Side-chain replacements in a nanobody against an IGF2BP1 RRM domain

The target is an RRM domain of human insulin-like growth factor 2 mRNA-binding protein 1: NKLYIGNLNESVTPADLEKVFAEHKISYSGQFLVKSGYAFVDCPDEHWAMKAIETFSGKVELQGKRLEIEHSVP

The starting binder is a nanobody, numbered sequentially along its chain: DVQLVESGGGLVHPGGSLRLSCAASGRTDSISRMGWFRQAPGKDREFVAAIRWRSGRTYYADSVQGRFTISRDNDKNSVYLQMNSLKPEDTAVYYCAAQPELGSRRDPKDYDYWGRGTQVTVSS

The two are predicted to dock like this:
């Protein structure tokens, strides 16, 4: 289960995302793949993917911007 | 390849409504996100609205939030933009765009396929 993380400040790093996920106790697997303005990360299963979306999307800010998280489907 | 054709543009008085359509054809099953962008004379293309192709999740620019509604007709491979409470500043050529792989919702450079556009003019 792969997540798309949007609406990122251009200065956001993988470490910033790791910290936010840890602070909210959301599990992930592997590394954050950070692009310009968005990122991807894998979750251990669907439960964690859904929990990430419910916890973060539209509710949690990172560097002044609200995270926009959704499933990254093929 | 994906082909996109917009329709529904026209001239309307301030406060009026228009409904834009975007018909998608070709490899539409490869689409991840569809978006509407607009370009006024002398300005850059700007993001208006986007919809995830399969889930139907929507996102809007702040300037149109509450006035515009993007929707999808799964049976017809079409995306619509219902524009209510139109203002003169909404005057622009409106473009439908498609993103086969997820990238930025807002950046036109992350959209690979584009329609030719449809003119919307809001004037007294």
């Amino acid at each position: 289960n792969k997540l798309y993380i949007g609406n990122l400040n251009e200065s956001v790093t993988p470490a910033d995302l790791e910290k936010v996920f840890a602070e909210h106790k959301i599990s992930y697997s592997g590394q954050f793949l950070v692009k310009s303005g968005y990122a991807f990360v894998d979750c251990p299963d669907e439960h964690w993917a859904m929990k990430a979306i419910e916890t973060f999307s539209g509710k949690v800010e990172l560097q002044g911007k609200r995270l926009e998280i959704e499933h990254s489907v093929p | 390849d994906v082909q996109l054709v917009e329709s529904g543009g026209g001239l309307v008085h301030p406060g009026g409504s228009l409904r834009l359509s975007c018909a998608a054809s070709g490899r539409t099953d490869s689409i991840s996100r569809m978006g509407w962008f607009r370009q006024a004379p002398g300005k850059d293309r700007e993001f208006v609205a986007a919809i995830r192709w399969r889930s139907g999740r929507t996102y809007y620019a702040d300037s149109v939030q509450g006035r515009f509604t993007i929707s999808r007709d799964n049976d017809k491979n079409s995306v619509y933009l219902q524009m209510n409470s139109l203002k003169p500043e909404d005057t622009a050529v409106y473009y439908c765009a498609a993103q086969p792989e997820l990238g930025s919702r807002r950046d036109p450079k992350d959209y690979d396929y584009w329609g030719r556009g449809t003119q919307v003019t809001v004037s007294s």

All structures and effects described here come from computation, not measurement.

Does p.Arg33Phe in the binder's CDR1, together with p.Arg105Tyr in CDR3, favour or disfavour predicted binding? It disfavours it. Two positive side chains become aromatic, but neither the starting design nor the mutant has a reliable pose, so contacts cannot explain the decline. The starting design remains the best so far.

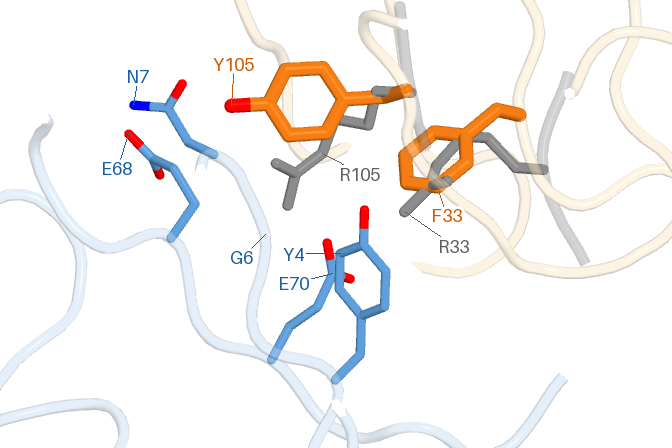
Binder p.Arg33Phe and p.Arg105Tyr with target Tyr4, Asn7, Glu68 and Glu70; in close-ups, old side chains are gray, new ones orange and target residues blue. Each close-up shows one of several predicted models, with close polar atoms joined by dashes; the description keeps to bonds found in a majority of the models.

Is the CDR3 mutant p.Asp110Met predicted to strengthen or weaken binding? To weaken it. An acid gives way to a flexible hydrophobic side chain, but the binder's placement is uncertain both before and after, leaving the cause unknown. Asp110 stays.

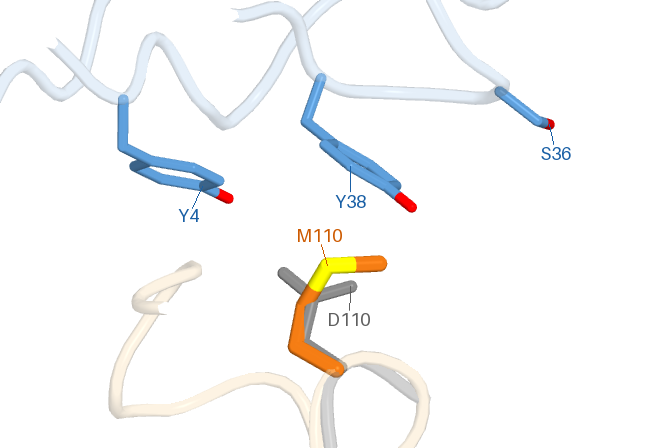
Binder p.Asp110Met with target Tyr4, Ser36 and Tyr38, the old binder laid onto the new pose.

Is p.Ser104Pro in CDR3 favourable or unfavourable for predicted binding? Neither; it looks neutral. The binder's serine has no dependable contacts to compare, while the proline ring rests against target Tyr38. That contact brings no clear advantage, and the replacement is not kept.

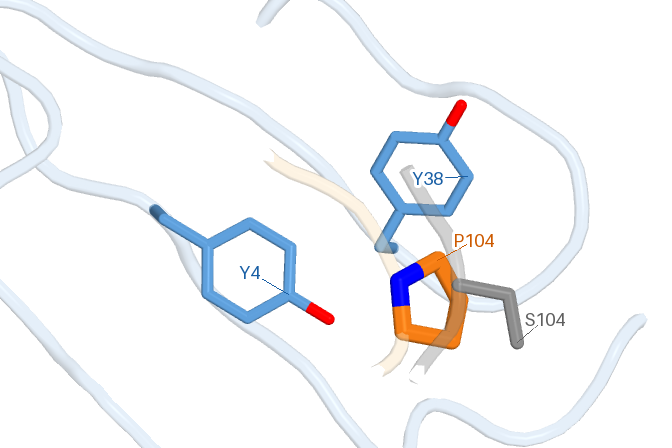
Binder p.Ser104Pro with target Tyr4 and Tyr38.

Up, down or flat: how does p.Ser104Thr affect predicted binding? Down. Threonine keeps the hydroxyl at this CDR3 position and adds a methyl branch. The pose remains unsettled, so no particular contact can be blamed, and the starting design stands.

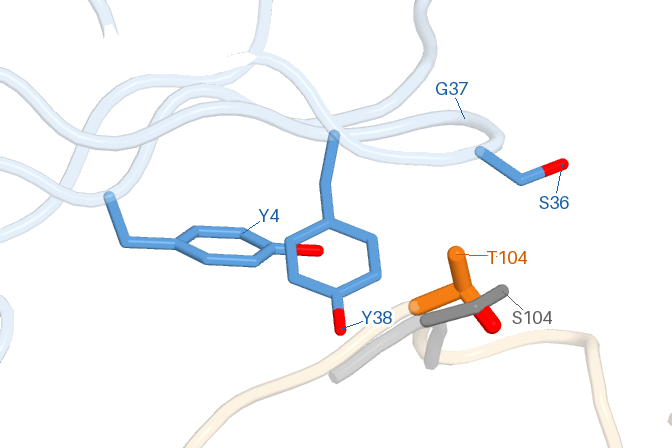
Binder p.Ser104Thr with target Tyr4, Ser36, Gly37 and Tyr38.

In what direction, if any, would p.Arg33Trp with p.Met34Ile, both in CDR1, move predicted binding? It stays about where it is. A large aromatic ring and a branched hydrophobic neighbour leave the binder's placement as doubtful as before. Neither replacement is carried forward.

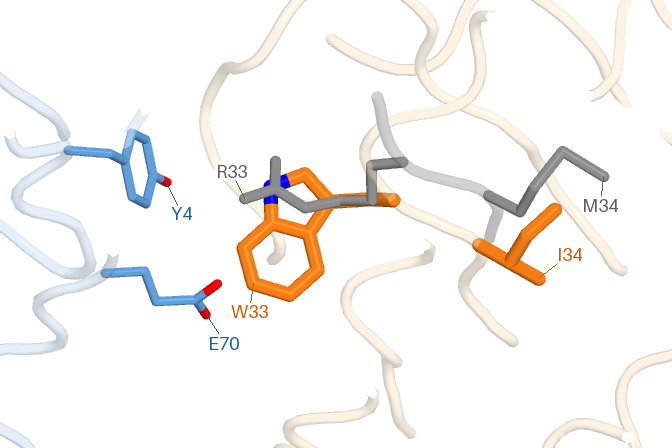
Binder p.Arg33Trp and p.Met34Ile with target Tyr4 and Glu70.

Does p.Ser104Asn in CDR3 favour or disfavour predicted binding? It favours it. Where the serine has no trustworthy placement, binder Asn104 hydrogen-bonds to the backbone of Ser36, in a target loop, and lies against Tyr38 on a target strand. Its amide reaches farther than the hydroxyl of serine or threonine and offers hydrogen bonding that proline's ring cannot, which may help anchor CDR3. This becomes the best design so far.

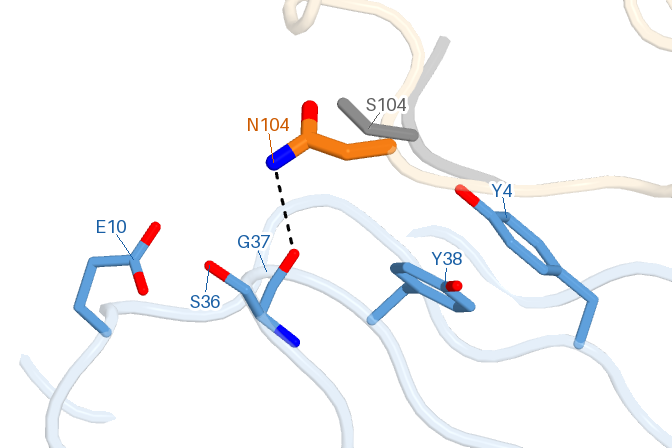
Binder p.Ser104Asn with target Tyr4, Ser36, Gly37 and Tyr38.

Is the CDR2 mutant p.Arg54Ser predicted to strengthen or weaken binding? To strengthen it. Binder Arg54 lies against Pro74, the target's last residue, and hydrogen-bonds to its backbone. Serine gives up that bond but keeps the packing, and binder Arg52 gains a hydrogen bond to the backbone of target Ser72. A small, uncharged neighbour may let Arg52 settle more comfortably. Ser54 joins Asn104 in the best design so far.

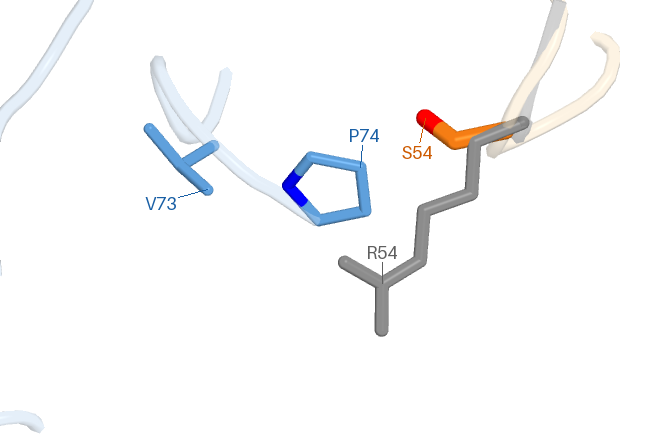
Binder p.Arg54Ser with target Val73 and Pro74.

Is p.Leu102Ile in CDR3 favourable or unfavourable for predicted binding? Unfavourable. The binder's leucine sits against target Tyr4, and isoleucine touches both Tyr4 and Phe40, so the contacts alone do not explain the loss. Branching closer to the backbone may suit this loop less well. Leu102 is retained.

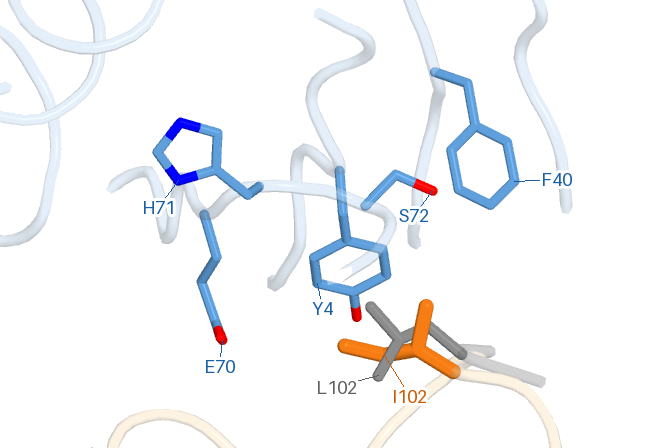
Binder p.Leu102Ile with target Tyr4, Phe40, Glu70 and Ser72.

Up, down or flat: how does p.Ser55Lys in CDR2, combined with p.Asn104Phe in CDR3, affect predicted binding? Sharply down. Beforehand, binder Ser55 only grazes target Glu70, while Asn104 engages target Ser36 and Tyr38. The mutant has no reliable pose. Phenylalanine's side chain cannot make the amide's hydrogen bond, a plausible cause, though the lysine may also contribute. Both are discarded.

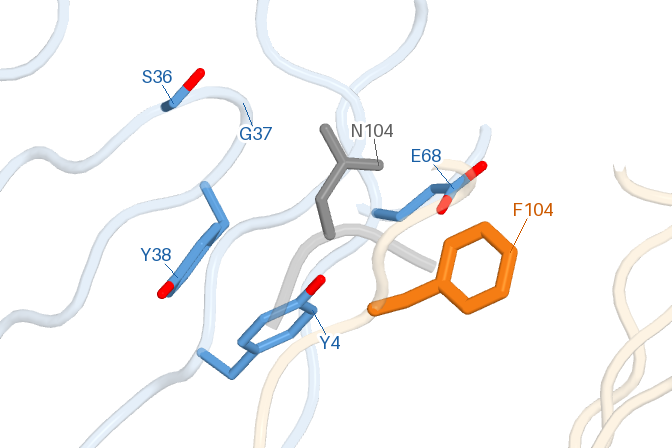
Binder p.Asn104Phe with target Tyr4, Ser36, Tyr38 and Glu68, the mutant laid onto the earlier design's pose.

In what direction, if any, would p.Arg57Val in CDR2 with p.Asn104Ser in CDR3 move predicted binding? Steeply downward. Binder Arg57 lies against target Glu70, whereas valine finds no lasting contact. Ser104 loses the asparagine's hydrogen bond and merely brushes target Tyr4, Ser36 and Tyr38. Elsewhere, binder Arg105 packs against target Glu68 and forms a salt bridge with Glu70, while binder Arg106 pairs with Glu68 and escapes the like charge of target Lys65. These gains do not compensate, and the mutant is set aside.

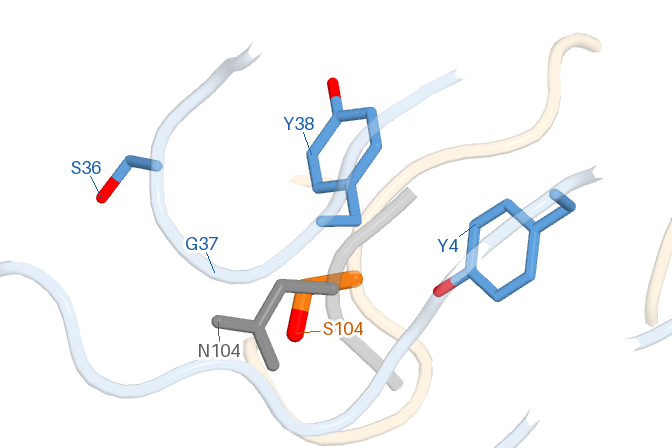
Binder p.Asn104Ser, from the double mutant, with target Tyr4, Ser36, Gly37 and Tyr38.

Does p.Asn104Ser alone favour or disfavour predicted binding? It strongly disfavours it. The serine again only skims target Tyr4, Ser36 and Tyr38, and new packing of binder Arg105 against target Glu68 does not make up for it. This replacement is thus enough for a large loss without the valine, probably because serine is too short both to bond to Ser36 and to rest on Tyr38. Asn104 stays.

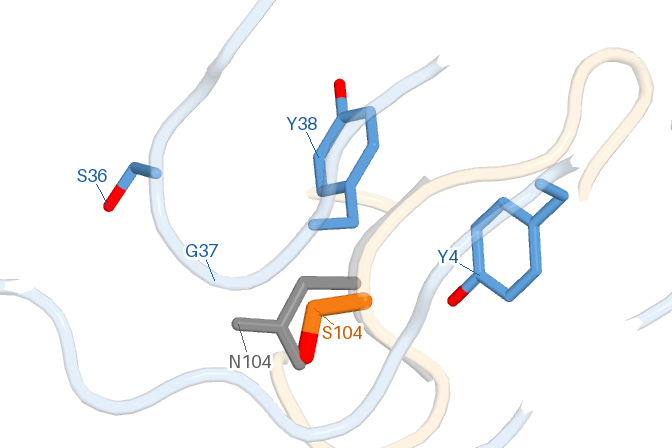
Binder p.Asn104Ser on its own, with target Tyr4, Ser36, Gly37 and Tyr38.

Is the CDR3 mutant carrying p.Gly103Ala and p.Asp110Val predicted to strengthen or weaken binding? To weaken it greatly. The backbone of binder Gly103 hydrogen-bonds to target Tyr4, and Asp110 makes glancing contact with target Tyr38. With both replaced, the pose becomes uncertain. Glycine may allow a bend or close approach that alanine hinders, but methionine at position 110 also fared poorly, so either replacement could be responsible. Neither is kept.

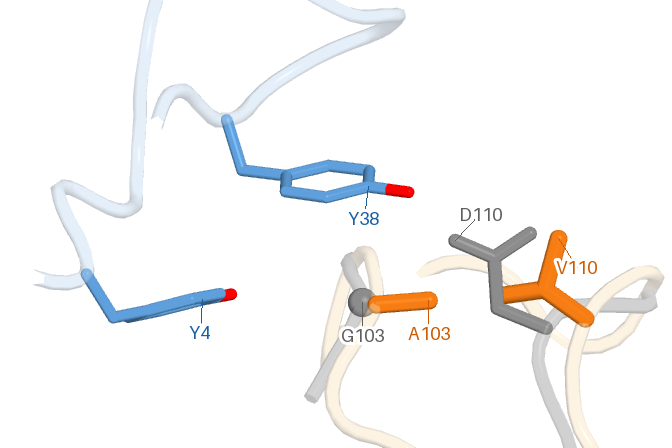
Binder p.Gly103Ala and p.Asp110Val with target Tyr4 and Tyr38.

Is p.Arg52Lys with p.Ser54Asp, both in CDR2, favourable or unfavourable for predicted binding? Very unfavourable. Binder Arg52 forms a salt bridge with target Glu70 and hydrogen-bonds to the backbone of target His71 and Ser72. Lysine, lacking arginine's broad array of hydrogen-bond donors, simply rests against Glu70. Where binder Ser54 touches target Pro74, aspartate instead brings a negative charge near Glu70. Binder Arg33 also loses its salt bridge to Glu70, although Arg57 gains one. Lost bonds and repulsion could both matter, and the pair is dropped.

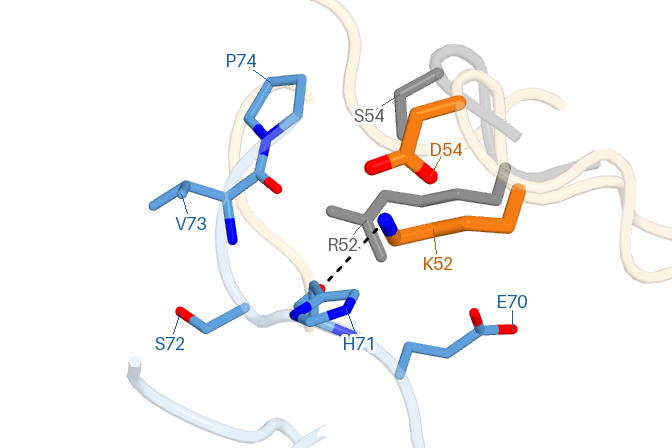
Binder p.Arg52Lys and p.Ser54Asp with target Glu70, His71, Ser72 and Pro74.

Up, down or flat: how does p.Arg33Gly in CDR1, with p.Arg52Ser in CDR2, affect predicted binding? Far down. Both binder arginines form salt bridges with target Glu70, and Arg52 also holds the neighbouring target backbone. Glycine and serine offer neither the charge nor the reach, and the mutant has no dependable pose. The arginines appear important, though their separate shares are unknown, and both are retained.

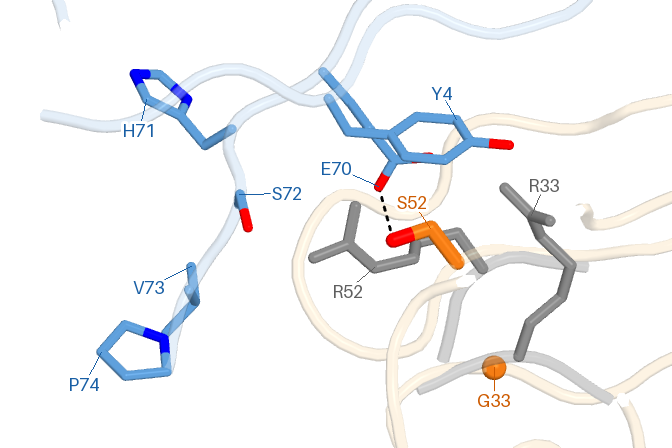
Binder p.Arg33Gly and p.Arg52Ser with target Tyr4, Glu70, His71 and Ser72.

In what direction, if any, would p.Ser32Ala in CDR1 move predicted binding? It hardly moves. Neither serine nor alanine stays in contact with the target, so removing the hydroxyl probably matters little. The best design so far is unchanged.

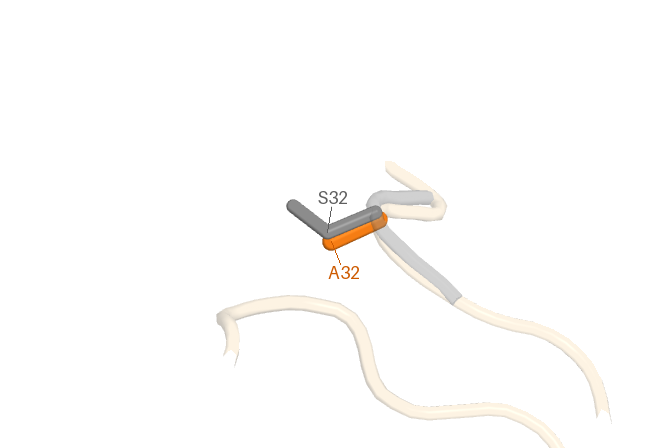
Binder p.Ser32Ala, with no target residue close enough to be drawn.

Does p.Met34Ile in CDR1, together with p.Arg105Leu in CDR3, favour or disfavour predicted binding? It strongly favours it. Binder residue 34 has no persistent target contact either way. Binder Arg105 forms a salt bridge with target Glu68, whereas leucine only lightly touches target Tyr4 and Glu68. Binder Arg106 takes over that salt bridge and no longer sits near target Lys65. Binder Arg33 now packs against target Tyr4, and binder Tyr59 against target Glu70. Removing one of two adjacent arginines may free the other to pair with Glu68, while isoleucine may adjust the binder's internal packing. Neither replacement is tested alone, so the credit belongs to the pair, which is kept.

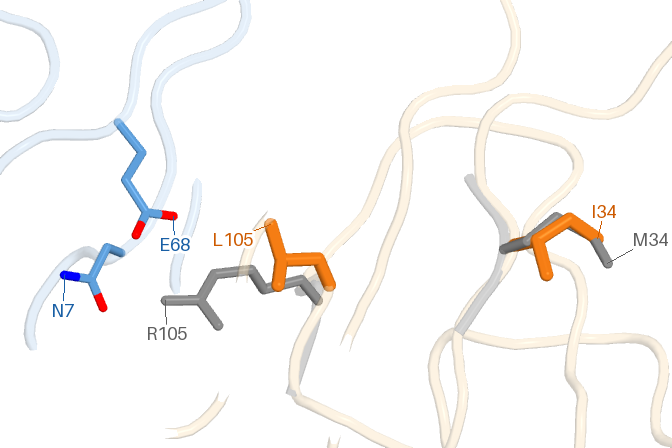
Binder p.Met34Ile and p.Arg105Leu with target Asn7 and Glu68.

This mutant is the best design overall. It carries p.Met34Ile, p.Arg54Ser, p.Ser104Asn and p.Arg105Leu, has a confidently modelled interface, and is predicted to bind far better than the starting design.

Its sequence is: DVQLVESGGGLVHPGGSLRLSCAASGRTDSISRIGWFRQAPGKDREFVAAIRWSSGRTYYADSVQGRFTISRDNDKNSVYLQMNSLKPEDTAVYYCAAQPELGNLRDPKDYDYWGRGTQVTVSS

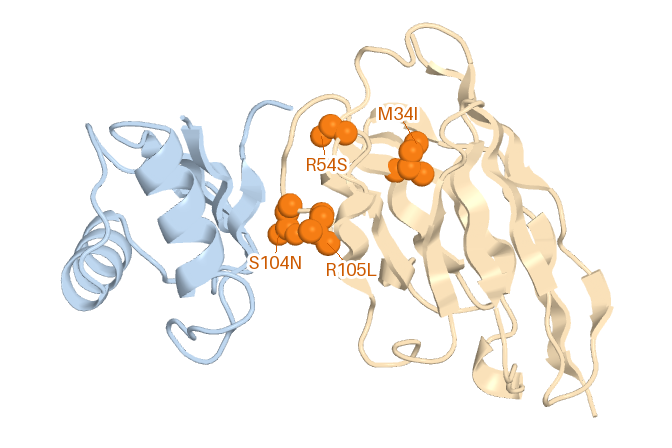
The whole final complex, with the target pale blue, the binder pale orange and side chains that differ from the start as orange spheres.

For the target's acidic strand, the predictions favour well-placed arginines. Binder Arg33 and Arg52 pair with target Glu70, and binder Arg106 with target Glu68. Arg52 also bonds to the backbone of target His71 and Ser72. Binder Tyr59 lies across both glutamates and hydrogen-bonds to Glu70, while binder Arg57 hydrogen-bonds to target Ser57.

At the target's aromatic patch, the predictions favour a close fit by CDR3: leucine at binder position 102 against target Tyr4 and Ser72, glycine at 103 with its backbone bonded to Tyr4, and asparagine at 104 engaging target Ser36 and Tyr38. They also favour a small, neutral serine at binder position 54 beside target Pro74, and leucine at 105 in combination with isoleucine at 34.

The predictions argue against isoleucine at binder position 102 and serine or threonine at 104. Less certainly, since the evidence comes from paired replacements, they discourage removing the arginines around target Glu70, placing an acid near it, or adding bulk at binder positions 103 and 104. More positive charge is not automatically preferred, as both positions 54 and 105 give up an arginine on the way to the best design.